Scientist: The target is the chemotaxis protein CheY from Hymenobacteraceae.

Target sequence: MNSKNTPILLVEDDPLDVENIRRAFKAQGMENKVYVASTGTMALDMLLGTSEEVLSPAPKIILLDLNLPGMGGLEVLQAIRANHALRSCSVFVMTSSHDEKDVLNAYDLNVAGYIVKPIQYGSYTETVATLNSFWELIELPN

Starting minibinder sequence: SDEENIKLVRKLVKNLKEAKEYTEELKKKGMTKKQLRRIVQFIFLQFLLIALALHFMSPEAREEVFEEIKKVQEELVKIFEELAQ

Predicted structure:
């Protein structure tokens, strides 16, 4: 199975972040089908809903922003992991801070990776924190 | 395939090295907040793509590119730490 052909569900409420991620995929020639859910409820409908709501084929990669309005990303991840049919999905979590990573570990919620999403780009110290989080992602082969 | 993902990772590392060099030039001239935002967003997106590629690679393929990724990440951290002083 080629990662470039795997359907992707992007769970992200900020349309600018959605557009930026889509552009980054396109710039690298990645032609994966990218589905977007702007809320946690929409994401769960697409993953677990009725036959008319659910994506077919199911996405194998989920990019999940934990900072969602309404139903939070942690609740979405918990619902995904509680469902046996979705356990094979690779979930990459976009967090706003290192503290959210510790919450995932405390709940024993397995993810394929953690990425600290820059919230405020005008600070060098915030940029350093974002860069250091990438290293944690890269060092995680067992 | 591992070969395709190695090529993608190396392209993304090259993009990060170019972003590093551009950041160094802007440091000398004084970097605006708009320039900082664009650079950091670009770097974030390259690492997001690297994370996706690595996830689908064998351990052997990951080891082939690991030090290349680590080196450019450490160099970027150093530059931004110097800017934060």
């Amino acid at each position: 199975m080629n990662s470039k052909n795997t359907p992707i569900l992007l769970v992200e409420d900020d349309p600018l972040d959605v557009e930026n991620i889509r552009r980054a995929f396109k710039a690298q020639g990645m032609e994966n089908k990218v589905y977007v859910a702007s809320t946690g409820t929409m994401a769960l409908d697409m993953l677990l809903g009725t036959s008319e709501e659910v994506l077919s084929p199911a996405p194998k990669i989920i990019l999940l922003d934990l900072n969602l309005p309404g139903m939070g990303g942690l609740e979405v991840l918990q619902a995904i992991r509680a469902n046996h049919a979705l356990r094979s999905c690779s979930v990459f979590v976009m967090t706003s801070s290192h503290d959210e990573k510790d919450v995932l570990n405390a709940y024993d919620l397995n993810v394929a990776g953690y990425i600290v999403k820059p919230i405020q780009y005008g600070s060098y110290t915030e940029t350093v924190a974002t860069l250091n989080s990438f290293w944690e992602l890269i060092e995680l082969p067992n | 395939s591992d070969e395709e993902n190695i090529k993608l990772v190396r392209k993304l590392v090259k993009n990060l090295k170019e972003a590093k060099e551009y950041t160094e030039e802007l440091k000398k001239k004084g970097m605006t907040k708009k320039q900082l935002r664009r650079i950091v967003q670009f770097i974030f997106l390259q690492f997001l793509l690297i994370a996706l590629a690595l996830h689908f690679m064998s351990p052997e393929a990951r080891e082939e590119v690991f030090e290349e990724i680590k080196k450019v990440q450490e160099e970027l951290v150093k530059i931004f730490e110097e800017l934060a002083q």

Colleague: Every structure and binding outcome here is a computed prediction, not a measurement.

Scientist: Does L76F, in the binder's third helix, reduce its hold on the target?

Colleague: No, the predicted hold is about the same. Leu76 rests against the target's Leu131, and phenylalanine does likewise, so the larger ring seems to add little. The starting design remains our template, the best so far, on which the next variant is built.

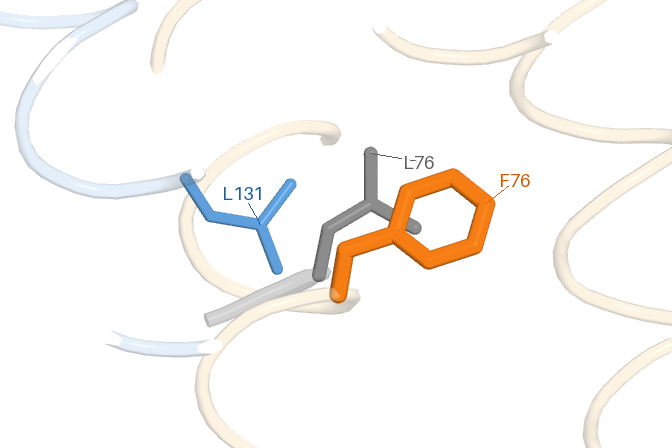
The L76F replacement beside the target's Leu131, with the old side chain in gray, the new one in orange and target residues in blue. Here and below, any dashes link polar atoms that lie close in one sampled model; the text follows the consensus of the predictions, so the two can differ.

Scientist: Would you keep or drop L83K, near the end of that helix?

Colleague: Predicted binding doesn't shift, so the template stays. Leu83 touches the target's Tyr124, while lysine finds no lasting partner. The binder's Phe80 picks up Tyr124, which may make up for the loss.

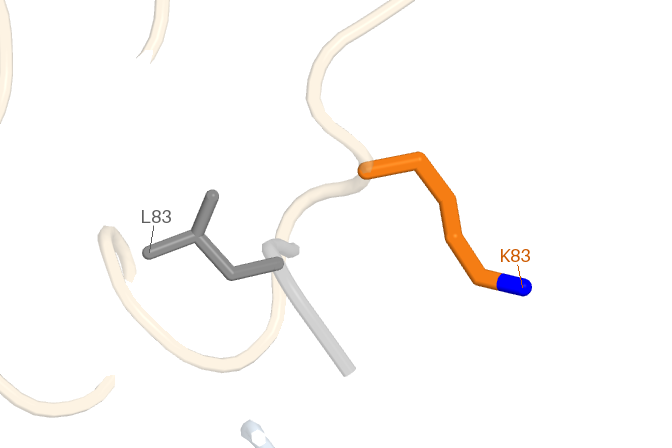
The L83K replacement, with the old binder laid onto the new pose and no target residue close enough to draw.

Scientist: How does L49M, in the second helix, rank against the template?

Colleague: Above it in predicted binding, so this becomes the template. Leu49 lies against the target's Ala24, Phe25 and Gln28. Methionine keeps those and also reaches Met30, as the binder's Leu8 now does. A longer, flexible nonpolar chain probably fills this patch better, even though the binder's Leu8 and Lys11 let go of Gln28.

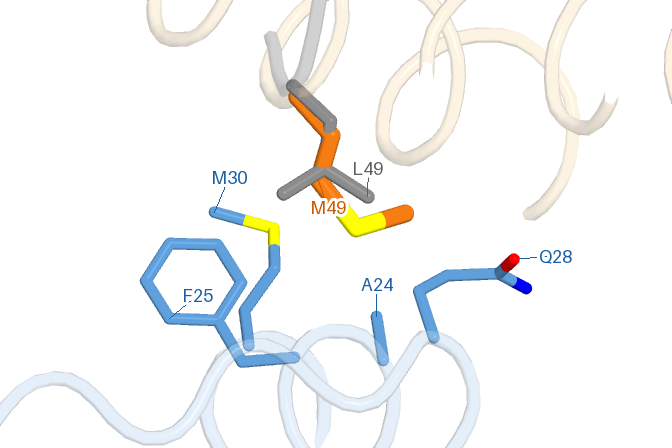
The L49M replacement with the target's Ala24, Phe25, Gln28 and Met30.

Scientist: Is F44M, also in the second helix, a gain-of-affinity replacement?

Colleague: No, it reduces predicted affinity and isn't carried forward. Phe44 sits among the target's Ile115, Lys117, Pro118 and Phe134. Methionine holds on to Pro118 but leaves the others for Thr130 and Leu131. A slender chain apparently cannot stand in for the broad, flat ring.

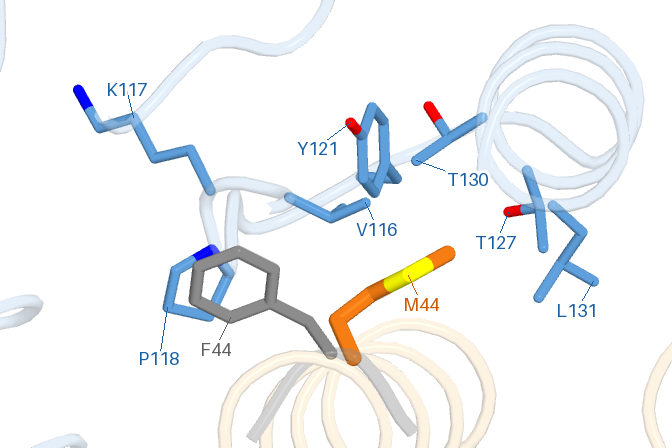
The F44M replacement with target residues including Lys117, Pro118, Thr130 and Leu131.

Scientist: Is F66G, in the third helix, worth synthesizing if I want tighter binding?

Colleague: Probably not; predicted binding looks unchanged, and the template stands. Phe66 leans on the target's Trp135 and Ile138, whereas glycine only grazes Trp135. The binder's Ile69 comes into contact with that tryptophan, perhaps compensating. Evidently a modelled contact can be dispensable.

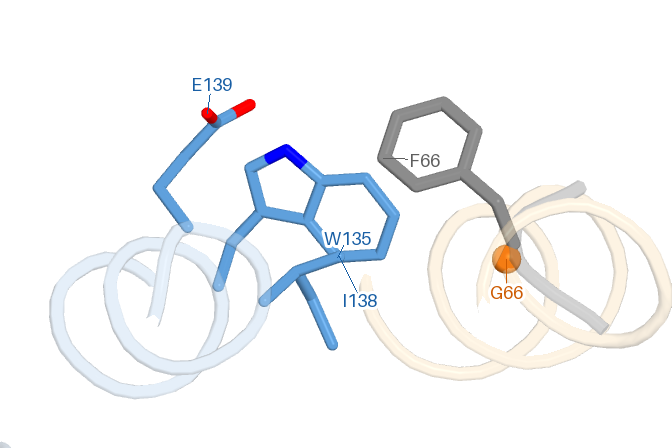
The F66G replacement with the target's Trp135, Ile138 and Glu139.

Scientist: Does N15Q, in the first helix, loosen the binder's grip?

Colleague: No, the modelled grip is much the same, so we stay with Asn15. It only brushes the target's Gln28, while the longer glutamine forms a hydrogen bond there. Such bonds compete with water, which may be why this one brings no gain.

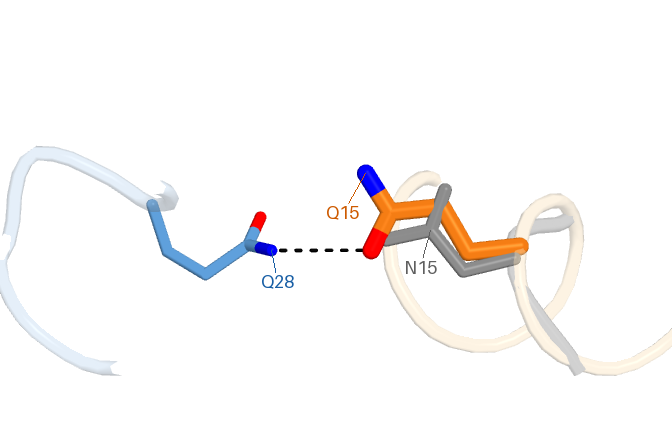
The N15Q replacement with the target's Gln28.

Scientist: Would you keep a variant combining K29E in the first helix with K33Y and A51L in the second?

Colleague: Keep it as the new template; predicted binding improves. Position 29 has no stable target contact as either residue. Lys33 has none either, but tyrosine hydrogen-bonds to the backbone of the target's Gly122 and lies along Ser123 and Tyr124. Ala51 touches the target's Leu137, while the bulkier leucine reaches Phe92 and Ile115 on its strands. Better nonpolar packing is a plausible cause, but the pose also shifts, changing some contacts elsewhere, and no single replacement can take the credit.

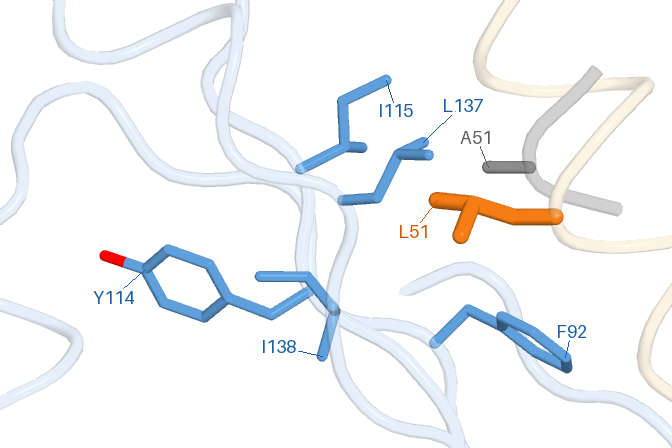
The A51L replacement with target residues including Phe92, Ile115 and Leu137.

Scientist: Where does F80L, in the third helix, rank?

Colleague: Level with the template in the predictions, so Phe80 stays. Its ring meets the target's Leu131 and Trp135, while the smaller leucine only skims Val128 and Trp135. The binder's first helix also loses touch with the target's Met1. The contacts don't explain why these losses cost so little.

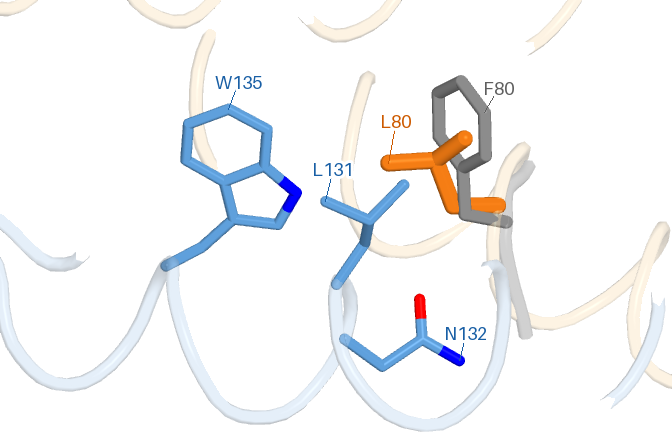
The F80L replacement with the target's Leu131, Asn132 and Trp135.

Scientist: Do N5V, L52F and L76Y, one in each helix, together raise affinity?

Colleague: No, predicted affinity falls sharply, and the variant is dropped. Asn5 hydrogen-bonds to the backbone of the target's Met1 and Asn2, which valine's side chain cannot do. Leu52 nestles against the target's Met1, Phe25 and Phe92; phenylalanine keeps these and adds Leu63. Leu76 rests on the target's Trp135, but tyrosine has no lasting contact. The lost contacts or crowding at position 52 could be responsible; this variant cannot separate them.

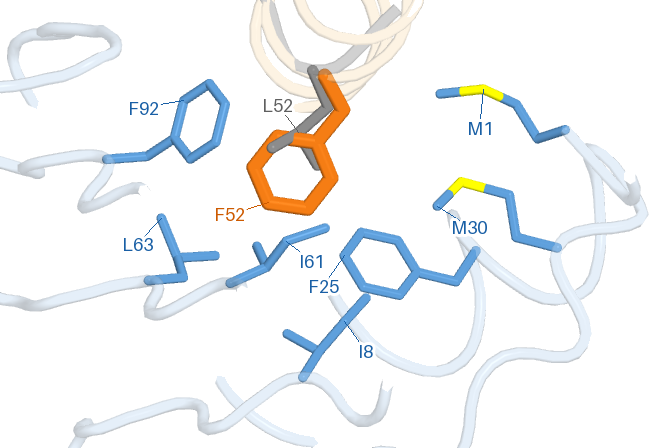
The L52F replacement with target residues including Met1, Phe25, Leu63 and Phe92.

Scientist: Is L52R on its own worth making for tighter binding?

Colleague: No, it is predicted to bind far worse, so Leu52 stays. Where leucine fits against the target's Met1, Phe25 and Phe92, arginine leaves the binder without a reliable pose. I can't describe new contacts, but burying a charge among those oily side chains is probably very costly.

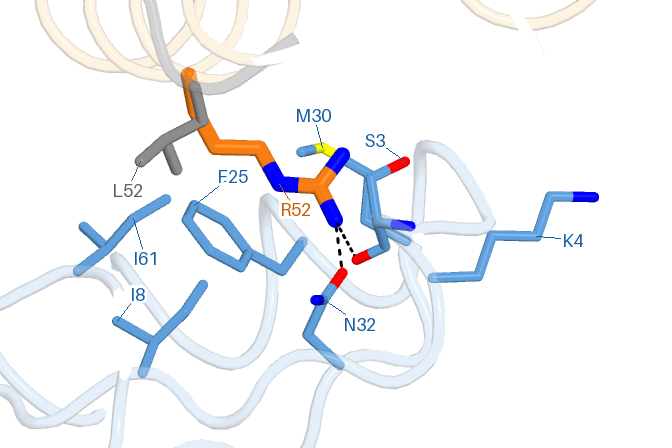
The L52R replacement with target residues including Ile8, Phe25, Met30 and Ile61.

Scientist: Does combining F44Q with I69Q and E81L, both in the third helix, weaken the hold?

Colleague: Yes, the predicted hold is much weaker, and the template is unchanged. Phe44 spans the target's Ile115 through Pro118, plus Phe134. Glutamine hydrogen-bonds to the Val116 backbone but packs only against Pro118 and Phe134. Position 69 has no steady partner before or after, and position 81 just grazes the target's Asn132 either way. Given F44M, I suspect the missing ring, though it isn't isolated here.

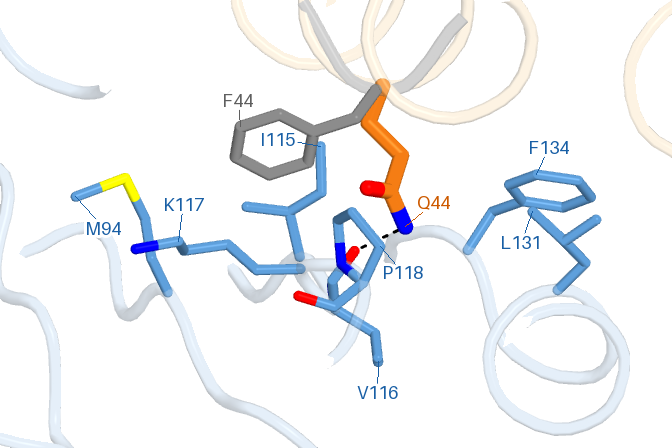
The F44Q replacement with target residues including Ile115, Val116, Pro118 and Phe134.

Scientist: Keep or drop L8F, in the first helix?

Colleague: Keep it; modelled binding improves, making this the template. Leu8 touches the target's Met1 and Gln28, and phenylalanine extends that to Met30. Aromatic rings pack well against methionine, so it probably covers this patch more fully. L49M reaches the same target residue.

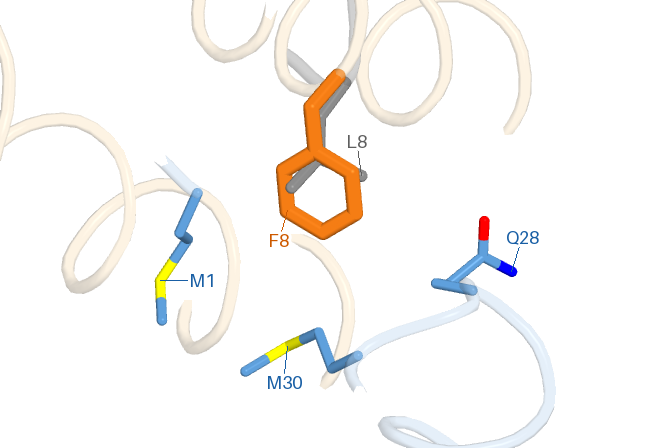
The L8F replacement with the target's Met1, Gln28 and Met30.

Scientist: How does F66R compare with the template?

Colleague: About level in predicted binding, so it isn't adopted. In the current pose Phe66 touches the target's Leu140, while arginine instead hydrogen-bonds to the Pro141 backbone. With glycine also tolerated earlier, this position beside the target's tail seems undemanding.

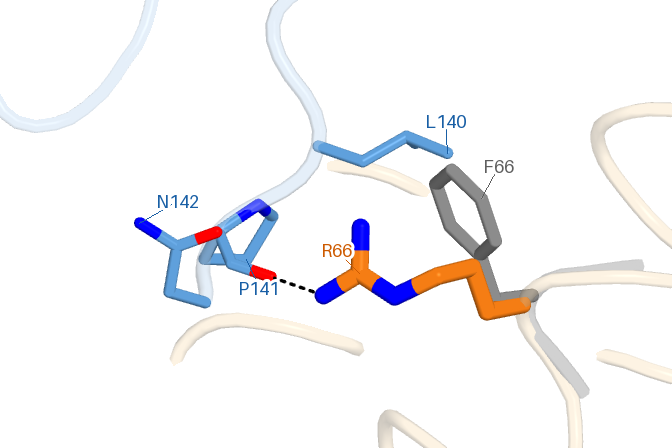
The F66R replacement with the target's Leu140, Pro141 and Asn142.

Scientist: Do R37K, L45K and F56R, all in the second helix, add affinity?

Colleague: No, computed affinity drops steeply, and we discard the variant. Arg37 has no regular partner, but Leu45 lies on the target's Asn20, Ile21 and Ala24, and Phe56 against its Met1, Asn2, Ser3 and Ile61. The variant has no trustworthy pose from which to read contacts. Putting charges in place of those packed nonpolar residues is the likely problem, though I can't apportion the blame.

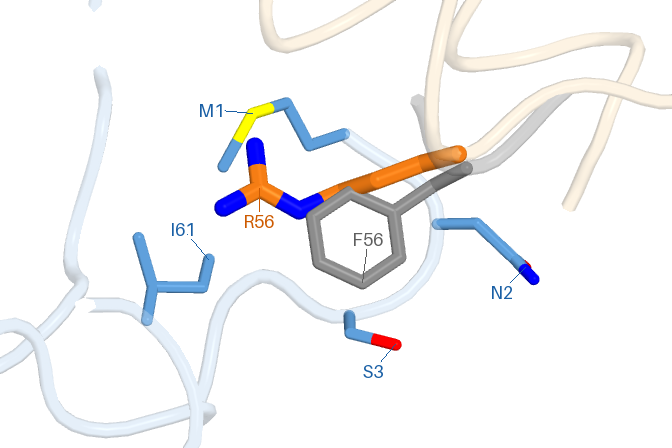
The F56R replacement with the target's Met1, Asn2, Ser3 and Ile61, the variant laid onto the earlier design's pose.

Scientist: Would Y33K, restoring the original lysine, be worth synthesizing for a tighter binder?

Colleague: Probably not; predicted binding is about the same, so Tyr33 remains. It hydrogen-bonds to the backbone of the target's Gly122 and rests on Tyr124, while lysine scarcely reaches Gly122. The tyrosine thus looks dispensable here. That hints that A51L matters more in the earlier combined gain, although it is never tried apart from K29E.

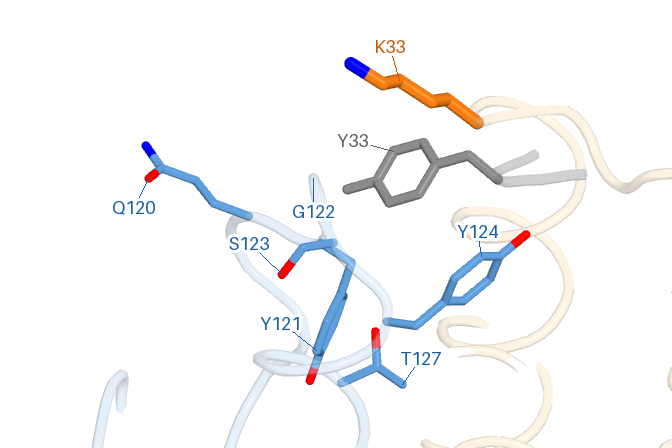
The Y33K replacement with target residues including Gly122, Ser123 and Tyr124.

Scientist: Does F44L reduce the binder's hold?

Colleague: Yes, the predicted hold is greatly reduced, so Phe44 stays. Leucine retains the target's Ile115 and Pro118 but gives up Val116, Lys117 and Phe134. The binder's nearby Val40, Ile43 and Phe47 lose contacts too. Taken with the methionine and glutamine variants, this suggests the site needs an aromatic ring's size and shape, beyond simple hydrophobicity.

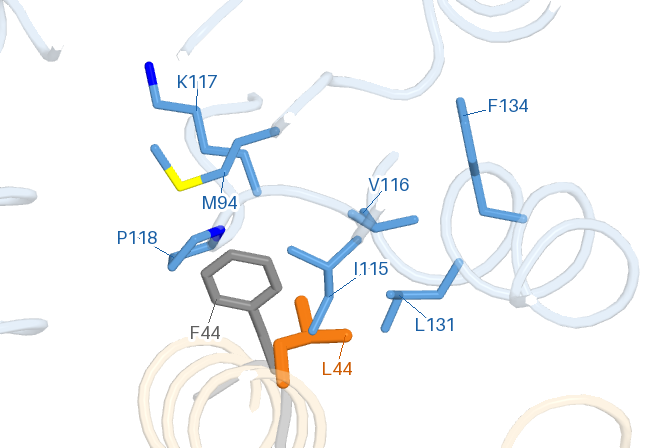
The F44L replacement with target residues including Ile115, Val116, Lys117, Pro118 and Phe134.

Scientist: Would you keep V77K, in the third helix?

Colleague: It makes little difference to predicted binding, so the template stands. Val77 touches the target's Trp135. Lysine preserves that contact and adds a salt bridge to Glu136, but the cost of shedding water from both charges may cancel the benefit.

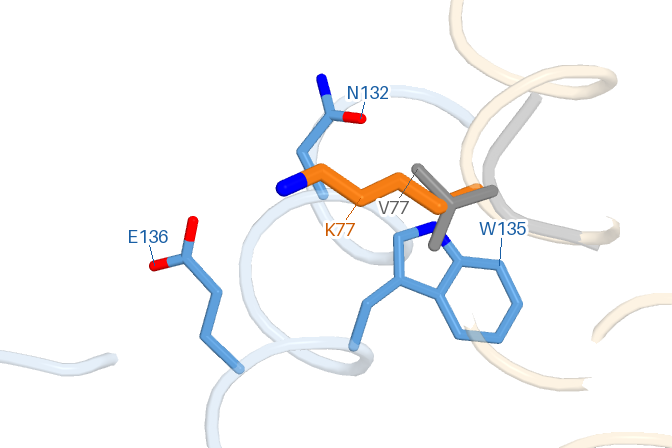
The V77K replacement with the target's Asn132, Trp135 and Glu136.

Scientist: Which design is best overall?

Colleague: The one carrying L8F, K29E, K33Y, L49M and A51L. It is predicted to bind far better than the starting design, with a confidently modelled interface.

Final sequence: SDEENIKFVRKLVKNLKEAKEYTEELKKEGMTYKQLRRIVQFIFLQFLMILLALHFMSPEAREEVFEEIKKVQEELVKIFEELAQ

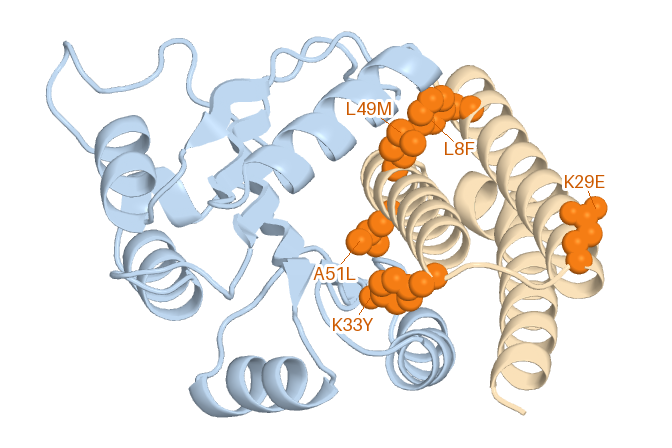
The whole final complex, with the target in pale blue, the binder in pale orange and side chains that differ from the start as orange spheres.

Scientist: What does this target want from a binder?

Colleague: The predictions favor a nonpolar face centered on the binder's second helix. Position 44 prefers phenylalanine, set between the target's Ile115 to Pro118 stretch and Phe134. Position 52 suits leucine, against the target's Phe25 and Phe92. Methionine at 49 and phenylalanine at 8 each improve predicted binding while reaching the target's Met30. Leucine at 51, by the target's Phe92, and the nonpolar Leu45 and Phe56 also look worth retaining, though that evidence comes from combined replacements.

Binder positions 33, 66, 80 and 83 appear more forgiving, and an added hydrogen bond at 15 or salt bridge at 77 brings no predicted gain. The things to avoid are losing the ring at 44 and placing a charge at 52, and probably at 45 or 56 as well. Above all, the predictions favor fuller nonpolar packing around an intact hydrophobic center.